# DUF1330 and a nanobody: reading an interface one mutation at a time

The nanobody covers a mostly helical face of its target, a DUF1330 domain-containing protein from Bacteroidota. Greasy side chains form the middle of this patch, and charged ones, both acidic and basic, are scattered around them. Every structure here is a model, and every effect on binding comes from a computed judgement of the interface, not an experiment.

Residues are counted sequentially along each chain.

Target: MAITLMVSIKVEDFAKWKAAFDAAASMREKMGIKILGIFQEVVDERSVSLISEYPSLEVAKAILASPEWEAAQQKAGVIGGFQVTYFNKVQ

Starting nanobody, the first reference: QVQLVESGGGLVQAGGSLRLSCAASGIIFSTPVMGWYRQAPGKERELVAGIVVRAGVGYYADSVKGRFTISRDNAKNTVYLQMNSLKPEDTAVYYCAALRLGPVNLDYWGQGTQVTVSS

Computed backbone of the complex, before any changes:
């Protein structure tokens, strides 16, 4: 069952982060990950939230726990604020 | 160097079963996901099933859920796709892929194996 999640992060530079994020689009597609929205906080452009859909809760937890995913976040300039919330879609 | 070799394709009647194998050779480290993809003539390649290798967690396209099962054998460095209740629309070339996430994303692909389901 597909799972919706929100990831909220702080990045050192939005343009650097967005370039790395866009470069991974083909890989996300191959993994079955869909991006539903990308949002910046209204005052601090370095505070970013993503709404995405993963193939299942179990898959999302396994990928997000992987050292490879963590290394990609660090390379993209994620410097903190990391929070993940998982949602049931009601409409 | 990393090589992926698919096997197990063939001709089968609708309602039948096939088991595809993807044997990996070379250095396959830090590949968090392996998967099966298929491409029918005139169509784009589509995800069929994936597996998060370290966790052994599989996932599936809606069109194959309940009919296909992805699994792994760590001792043989092999991923399998058990395909049951096959339909003519499952006819395609099936590709195995290994997907490395990281600072530089890399993907490795097999040569493909033909699956043909007759009605």
């Amino acid at each position: 069952m597909a799972i919706t999640l929100m990831v909220s992060i702080k990045v050192e530079d939005f343009a650097k982060w967005k370039a790395a994020f866009d470069a991974a689009a083909s890989m996300r597609e191959k993994m079955g990950i869909k991006i539903l929205g990308i949002f910046q906080e209204v005052v601090d452009e370095r505070s970013v939230s993503l709404i995405s859909e993963y193939p299942s809760l179990e898959v999302a937890k396994a990928i997000l726990a992987s050292p490879e995913w963590e290394a990609a976040q660090q390379k993209a300039g994620v410097i903190g604020g990391f929070q993940v919330t998982y949602f049931n879609k009601v409409q | 160097q990393v090589q992926l070799v698919e096997s197990g394709g063939g001709l089968v009647q609708a309602g039948g079963s096939l088991r595809l194998s993807c044997a990996a050779s070379g250095i396959i480290f830090s590949t968090p996901v392996m998967g099966w993809y298929r491409q029918a003539p005139g169509k784009e390649r589509e995800l069929v099933a994936g597996i998060v290798v370290r966790a052994g967690v599989g996932y599936y396209a809606d069109s194959v859920k309940g009919r296909f099962t992805i699994s792994r054998d760590n001792a043989k460095n092999t991923v399998y796709l058990q395909m049951n209740s096959l339909k003519p629309e499952d006819t395609a070339v099936y590709y195995c892929a290994a997907l490395r996430l990281g600072p530089v994303n890399l993907d490795y692909w097999g040569q493909g194996t033909q699956v043909t389901v007759s009605s």

In the starting model, the binder's V33, L99 and L101 gather around target M31, while V52 rests on target V59 and A62. Two salt bridges frame this core: binder R54 with target E68, and binder D107 with target K30.

## R54G + Y59Q + G102S

Problem: In the reference, R54 forms a salt bridge with target E68. Y59 lies against M31, P55 and V59 and hydrogen-bonds to the backbone of M31. G102 only grazes E68 and A72. What happens when all three change?

Solution: The triple mutant is predicted to be strongly damaging, and the reference stays. The model no longer places the binder with confidence, so no new contacts can be read. Losing a charge and an aromatic ring together may explain this, but the mutations are not separated.

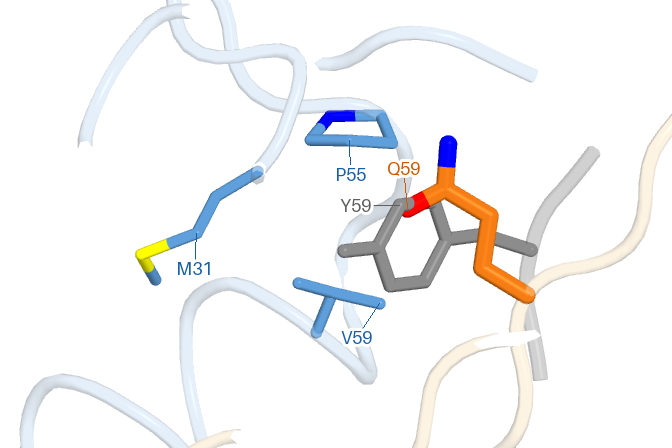
Close-up of Y59Q with target residues M31, P55 and V59; the old side chain is gray, the new one orange and the target blue. Each close-up shows one of several predicted models, with close polar atoms joined by dashes; only those that persist from model to model count as bonds in the text.

## V57T

Problem: V57 sits in CDR2 against target E58. Threonine is similar in size but carries a hydroxyl. Does the swap matter?

Solution: The mutant is less likely to bind, by the model, so the reference is kept. T57 still touches E58 and also reaches V59, so the contacts do not explain the loss. Threonine's greater polarity beside a greasy neighbor is one possible reason.

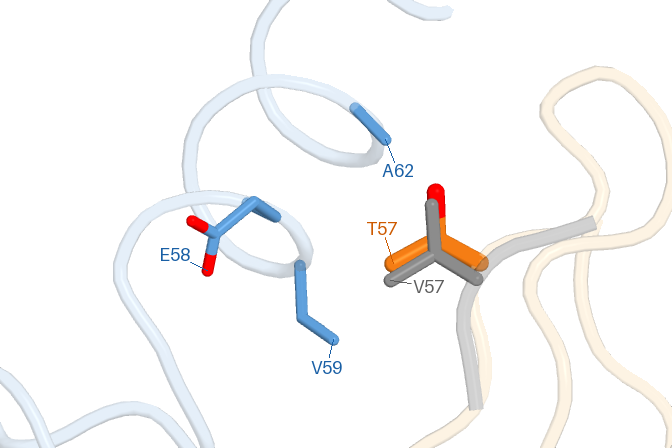
Close-up of V57T with target residues E58, V59 and A62.

## R54G + Y59W + G102P

Problem: The same three positions change again, from the same starting contacts, but residue 59 now stays aromatic. Is that enough?

Solution: The mutant is predicted to be tolerated, scoring about level with the reference, which remains in place. W59 keeps the contacts with M31, P55 and V59 but not the hydrogen bond. G54 has no steady partner, while P102 meets A24. Elsewhere V52 gains I63 and L101 gains E68, as Y37 loses its packing against K30 and N105 loses M27. Tryptophan's large aromatic surface probably helps to preserve the site.

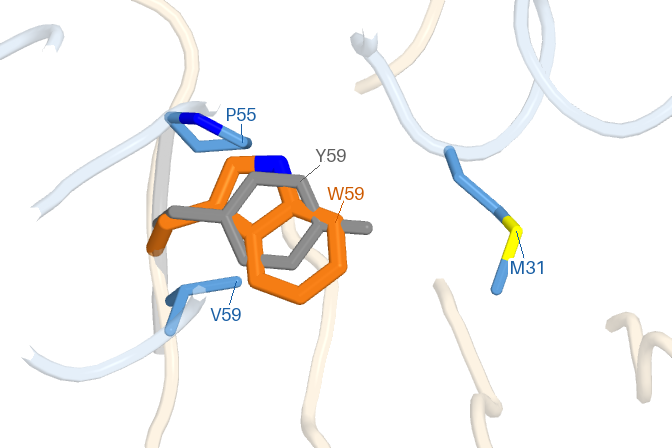
Close-up of Y59W with target residues M31, P55 and V59.

## S30L + R54W + D107P

Problem: S30 brushes target E68, R54 pairs with that same glutamate, and D107 pairs with target K30. Can uncharged residues replace all three?

Solution: The modelled interface deteriorates sharply, and the reference is unchanged. The binder has no reliable placement. Both salt bridges lose their binder partner, a likely contributor, though no single mutation can be blamed.

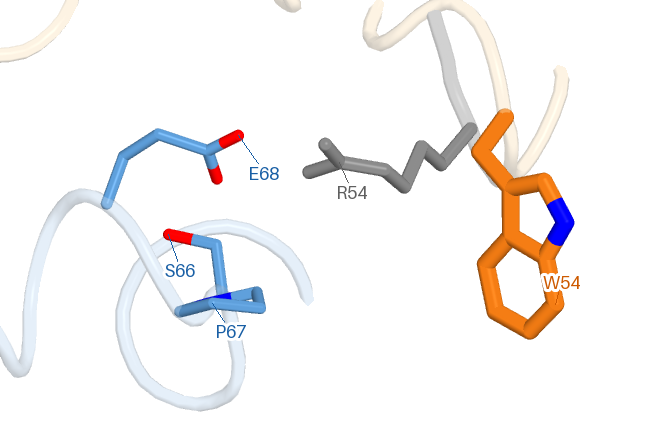
Close-up of R54W, laid onto the earlier design's pose, with target residues S66, P67 and E68.

## V33D + L99P

Problem: V33 lies against target M31, and L99 contacts M27, K30 and M31. What do an acid and a proline do in these places?

Solution: The double mutant is predicted to be very harmful, so the reference holds. Its pose is too uncertain for contacts to be assigned. A charge facing methionine is a plausible problem, as is the loss of leucine's greasy bulk, but the pair was tested only together.

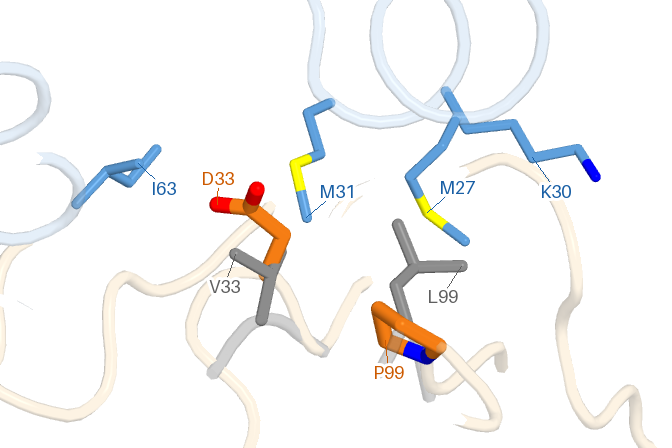
Close-up of V33D and L99P, laid onto the earlier design's pose, with target residues M27, K30, M31 and I63.

## V33P + D107E

Problem: V33 again starts against target M31, and D107 starts in its salt bridge with K30. Glutamate keeps the negative charge but is longer. Does the mutant hold?

Solution: It is predicted to bind much more weakly, and the reference stays. Once more the model finds no trustworthy arrangement. Proline's rigidity or glutamate's extra length could be at fault; the result does not say which.

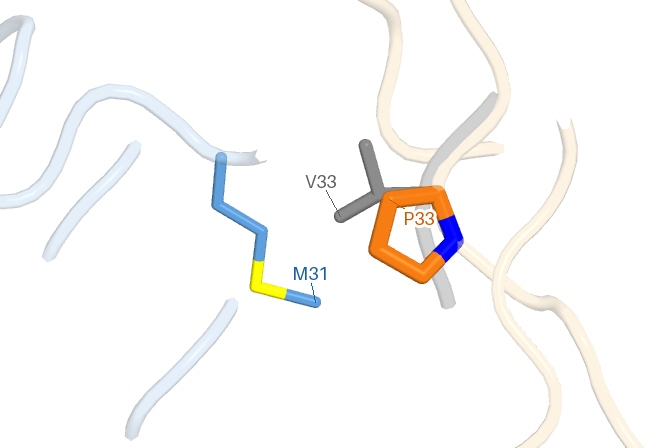
Close-up of V33P, laid onto the earlier design's pose, with target residue M31.

## A55N + V57F

Problem: A55 makes slight contact with target A62, and V57 covers E58. Is there room for a polar amide and a large ring?

Solution: The prediction is strongly damaging, leaving the reference as it was. No dependable pose emerges. The added size is a reasonable suspect, although the two mutations cannot be told apart.

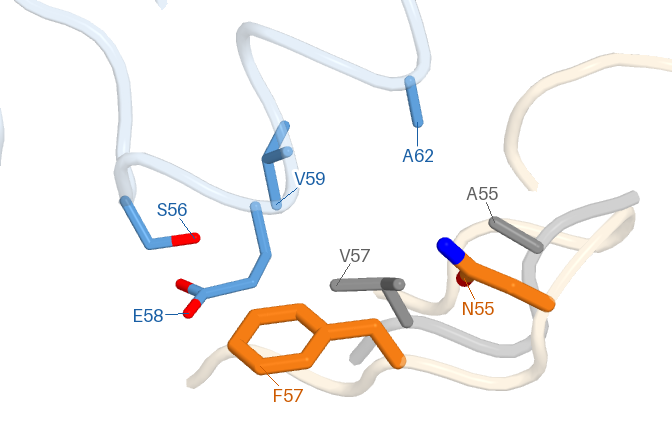
Close-up of A55N and V57F with target residues S56, E58, V59 and A62.

## P32F + R54S

Problem: P32 just touches target M31, and R54 holds its salt bridge with E68. What is the balance between adding a ring and giving up a charge?

Solution: The modelled interface improves, and this mutant becomes the new reference. Surprisingly, neither F32 nor S54 has a steady target contact. Instead T31 and R100 now lie against E68, and L101 reaches M27. R100's positive charge near E68 may partly offset the missing arginine, but neither mutation earns the credit alone.

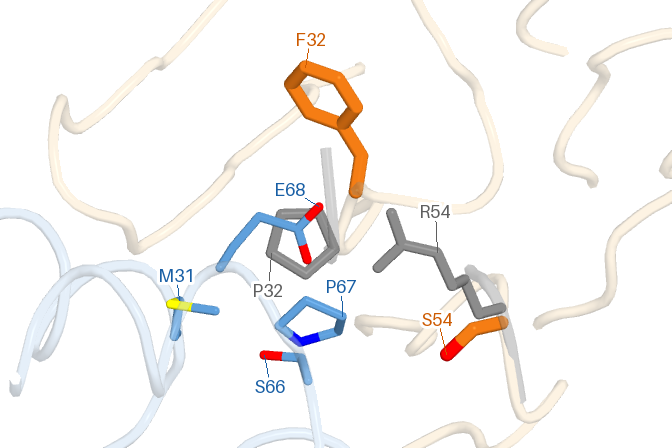
Close-up of P32F and R54S with target residues M31, S66, P67 and E68.

## V33Y + Y59L

Problem: In the new reference, V33 still contacts target M31, and Y59 still contacts M31, P55 and V59 with its hydrogen bond. Can the aromatic ring move from 59 to 33?

Solution: The mutant is predicted to be harmful, and the reference is retained. Y33 keeps M31, but L59 touches only P55 and V59. The lost ring and hydroxyl at 59 probably contribute, though the larger residue at 33 may too.

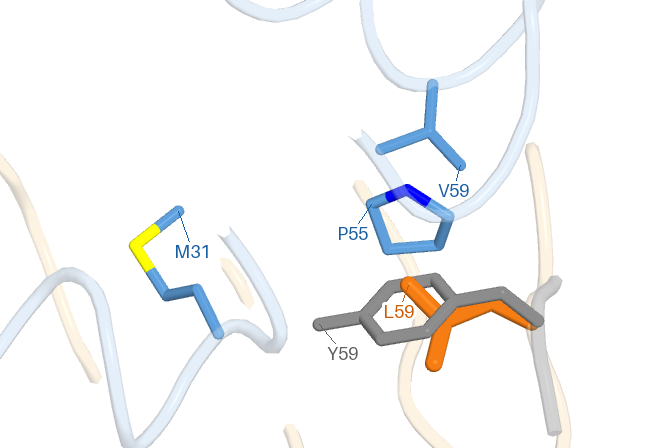
Close-up of Y59L with target residues M31, P55 and V59.

## V52D + Y59D

Problem: V52 rests on target V59 and A62, next to the Y59 contacts. What if both become aspartate?

Solution: The model considers this mutant far less likely to bind, and the reference does not move. Its pose cannot be trusted. Two negative charges entering a greasy area, with E58 nearby, offer a sensible explanation.

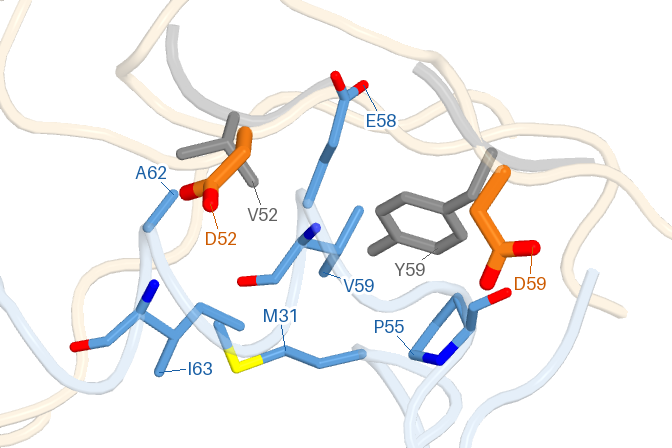
Close-up of V52D and Y59D, laid onto the earlier design's pose, with target residues M31, P55, E58, V59, A62 and I63.

## A55L

Problem: A55 has only a light touch on target A62. Would a larger greasy side chain fill the space?

Solution: The mutation is predicted to be damaging, so alanine stays in the reference. L55 does make fuller contact with A62, yet the prediction falls. The contacts do not explain why; leucine's bulk may carry a cost elsewhere.

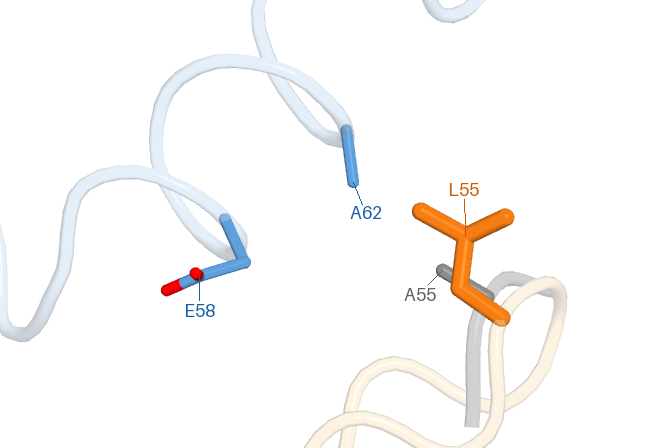
Close-up of A55L with target residues E58 and A62.

## L101F

Problem: L101, in CDR3, contacts target M27 and M31. Does an aromatic ring do better than leucine here?

Solution: It is predicted to be advantageous, and the mutant becomes the reference. F101 touches M27, R28, M31, I33, I63 and W69. This comes despite losing Y59's hydrogen bond to the M31 backbone and P103's contact with A72. The broad, greasy ring likely suits this cluster of mostly nonpolar residues.

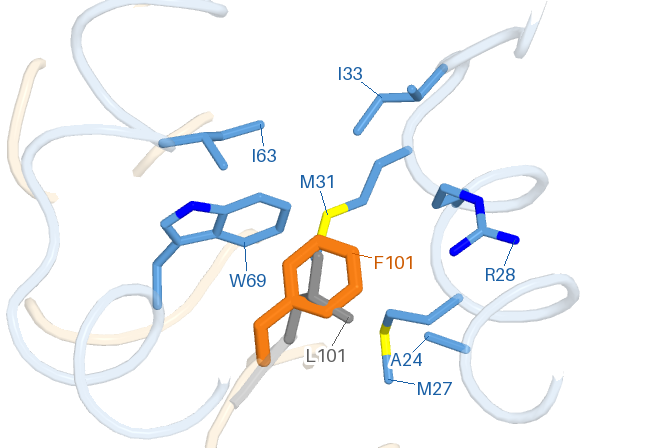
Close-up of L101F with target residues A24, M27, R28, M31, I33, I63 and W69.

## F101L + G102F + V104F

Problem: F101 now spans six target residues, G102 skims E68 and A72, and V104 skims K75. What if the ring at 101 is removed and rings are added at 102 and 104?

Solution: The mutant is predicted to bind far more weakly, and the reference stands. L101 keeps only M31. F102 meets A71, A72 and K75, F104 meets A24 and A72, and N105 hydrogen-bonds to the backbone of A23. P103 loses A71 and its backbone hydrogen bond to K75. The new rings apparently do not make up for the losses, though the mutations are not isolated.

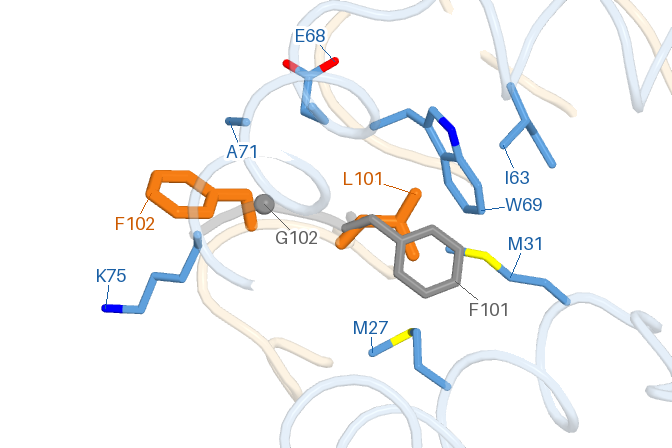
Close-up of F101L and G102F with target residues M27, M31, I63, E68, W69, A71 and K75.

## V33I

Problem: V33 contacts target M31. Isoleucine is just one carbon larger. Is this a harmless change?

Solution: No: the mutant is predicted to bind more weakly, and valine remains in the reference. I33 keeps M31 and adds I63, so the listed contacts give no reason. The site may simply have little room for extra size.

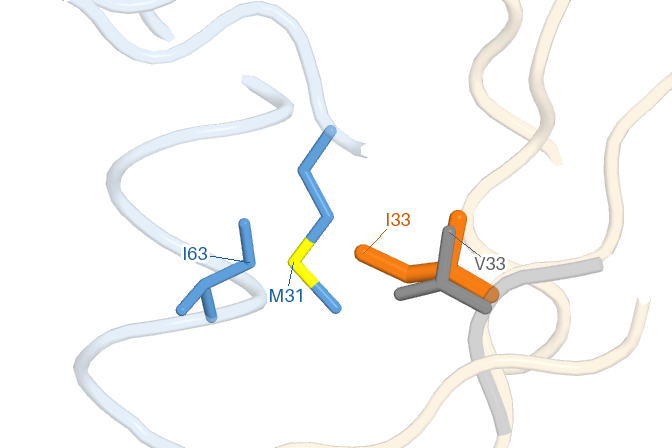
Close-up of V33I with target residues M31 and I63.

## I28T + F29D + V33I

Problem: The same isoleucine returns with two more CDR1 mutations. I28 and F29 have no steady target contact, while V33 touches M31. Do the two extra changes matter?

Solution: The modelled interface deteriorates severely, and the reference is kept. T28 and D29 remain without steady contacts, and I33 still meets M31, but the whole pose shifts. F32 gains M31, I63 and E68, while T31 and R100 lose E68 and L99 loses M31. Since V33I alone causes a smaller drop, the added polar residues probably harm the binder indirectly, perhaps by disturbing the loop.

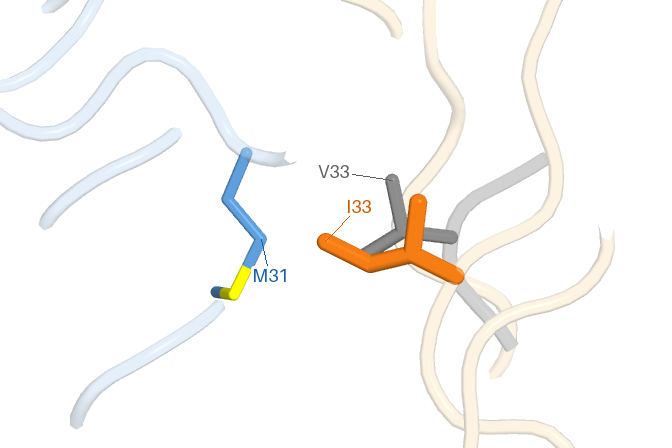
Close-up of V33I, from this triple mutant, with target residue M31.

## S54R + G56D + R100L

Problem: S54 and G56 have no steady target contact, while R100 lies against E68. What happens if arginine returns at 54 and leaves 100?

Solution: The mutant is more likely to bind, by the model, and becomes the reference. R54 forms a salt bridge with E68 and touches P67; L100 only skims M27 and E68, and D56 still has no steady partner. P103 gains E68, A72 and K75, while Y59 and L99 lose M31. The restored opposite-charge pair is a likely benefit, but the three mutations share the credit.

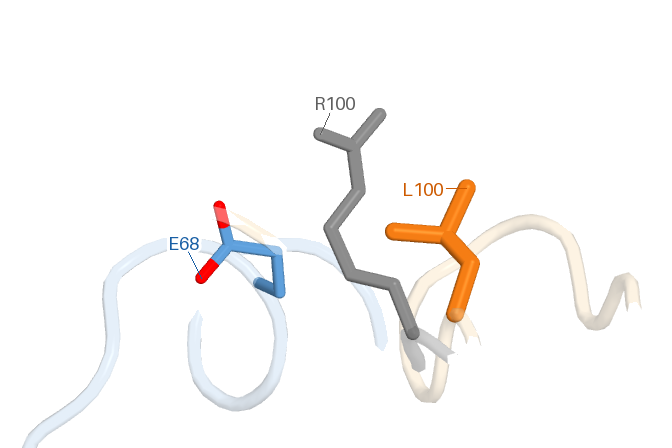
Close-up of R100L with target residue E68.

## V57P

Problem: V57 now contacts target E58 and V59. Can proline, also nonpolar, stand in?

Solution: The mutation is predicted to be highly damaging, and the reference keeps valine. P57 holds both contacts, but its surroundings change: F32 gains I63, S66 and E68, while T31 loses E68, V52 loses A62 and R54 loses P67. Proline's rigidity may disturb the loop.

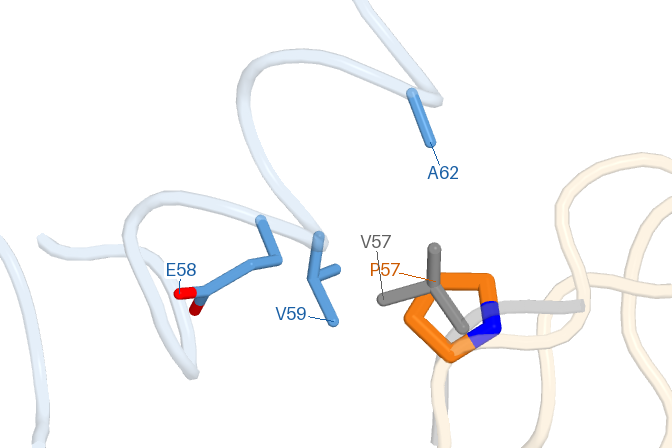
Close-up of V57P with target residues E58, V59 and A62.

## The final reference

The best design overall is the S54R + G56D + R100L mutant. Compared with the starting nanobody, it carries P32F, G56D, R100L and L101F, with arginine back at 54. It is predicted to bind far more tightly than the start, with a confidently modelled interface.

Final nanobody: QVQLVESGGGLVQAGGSLRLSCAASGIIFSTFVMGWYRQAPGKERELVAGIVVRADVGYYADSVKGRFTISRDNAKNTVYLQMNSLKPEDTAVYYCAALLFGPVNLDYWGQGTQVTVSS

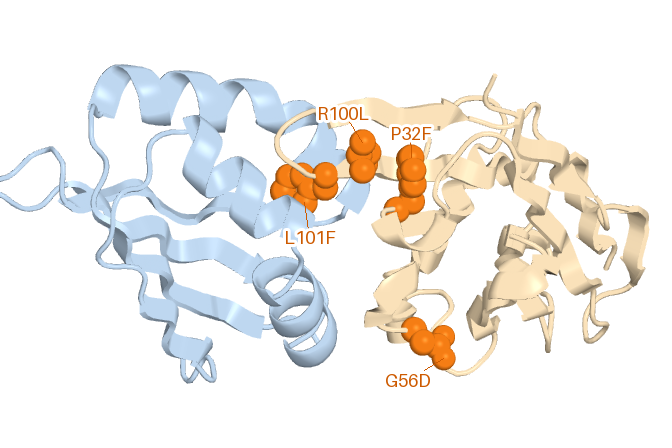
The whole final complex, with the target pale blue, the binder pale orange and the side chains that differ from the start shown as orange spheres.

## What this target wants from a binder

The predictions favor a greasy center with charges at its edges. Binder position 101 gives the clearest lesson: phenylalanine, tested alone, improves on leucine across target M27, M31 and I63. Position 33 favors valine; even isoleucine is predicted to hurt, and aspartate, proline and tyrosine fare badly in combinations. Position 57 also favors valine, since threonine and proline each do worse alone. Alanine suits 55, where leucine costs binding in the model.

Position 59 appears to want an aromatic residue: tyrosine serves well and tryptophan appears in a tolerated mutant, while glutamine, leucine and aspartate appear only in harmful ones. Greasy residues at 52 and 99 look sensible, but their replacements were never tested alone.

For charge, arginine at 54 can pair with target E68, and aspartate at 107 with target K30. The first is useful rather than essential, because mutants without it can match or beat their reference. The second is kept throughout the improvements, but its replacements always came with other changes. The contributions of F32, D56 and L100 also remain unseparated.

What to avoid, then, is acid in the greasy center, proline at 57, and extra bulk at 33 or 55. A new contact is not enough by itself: several mutants gain contacts and are still predicted to bind more weakly.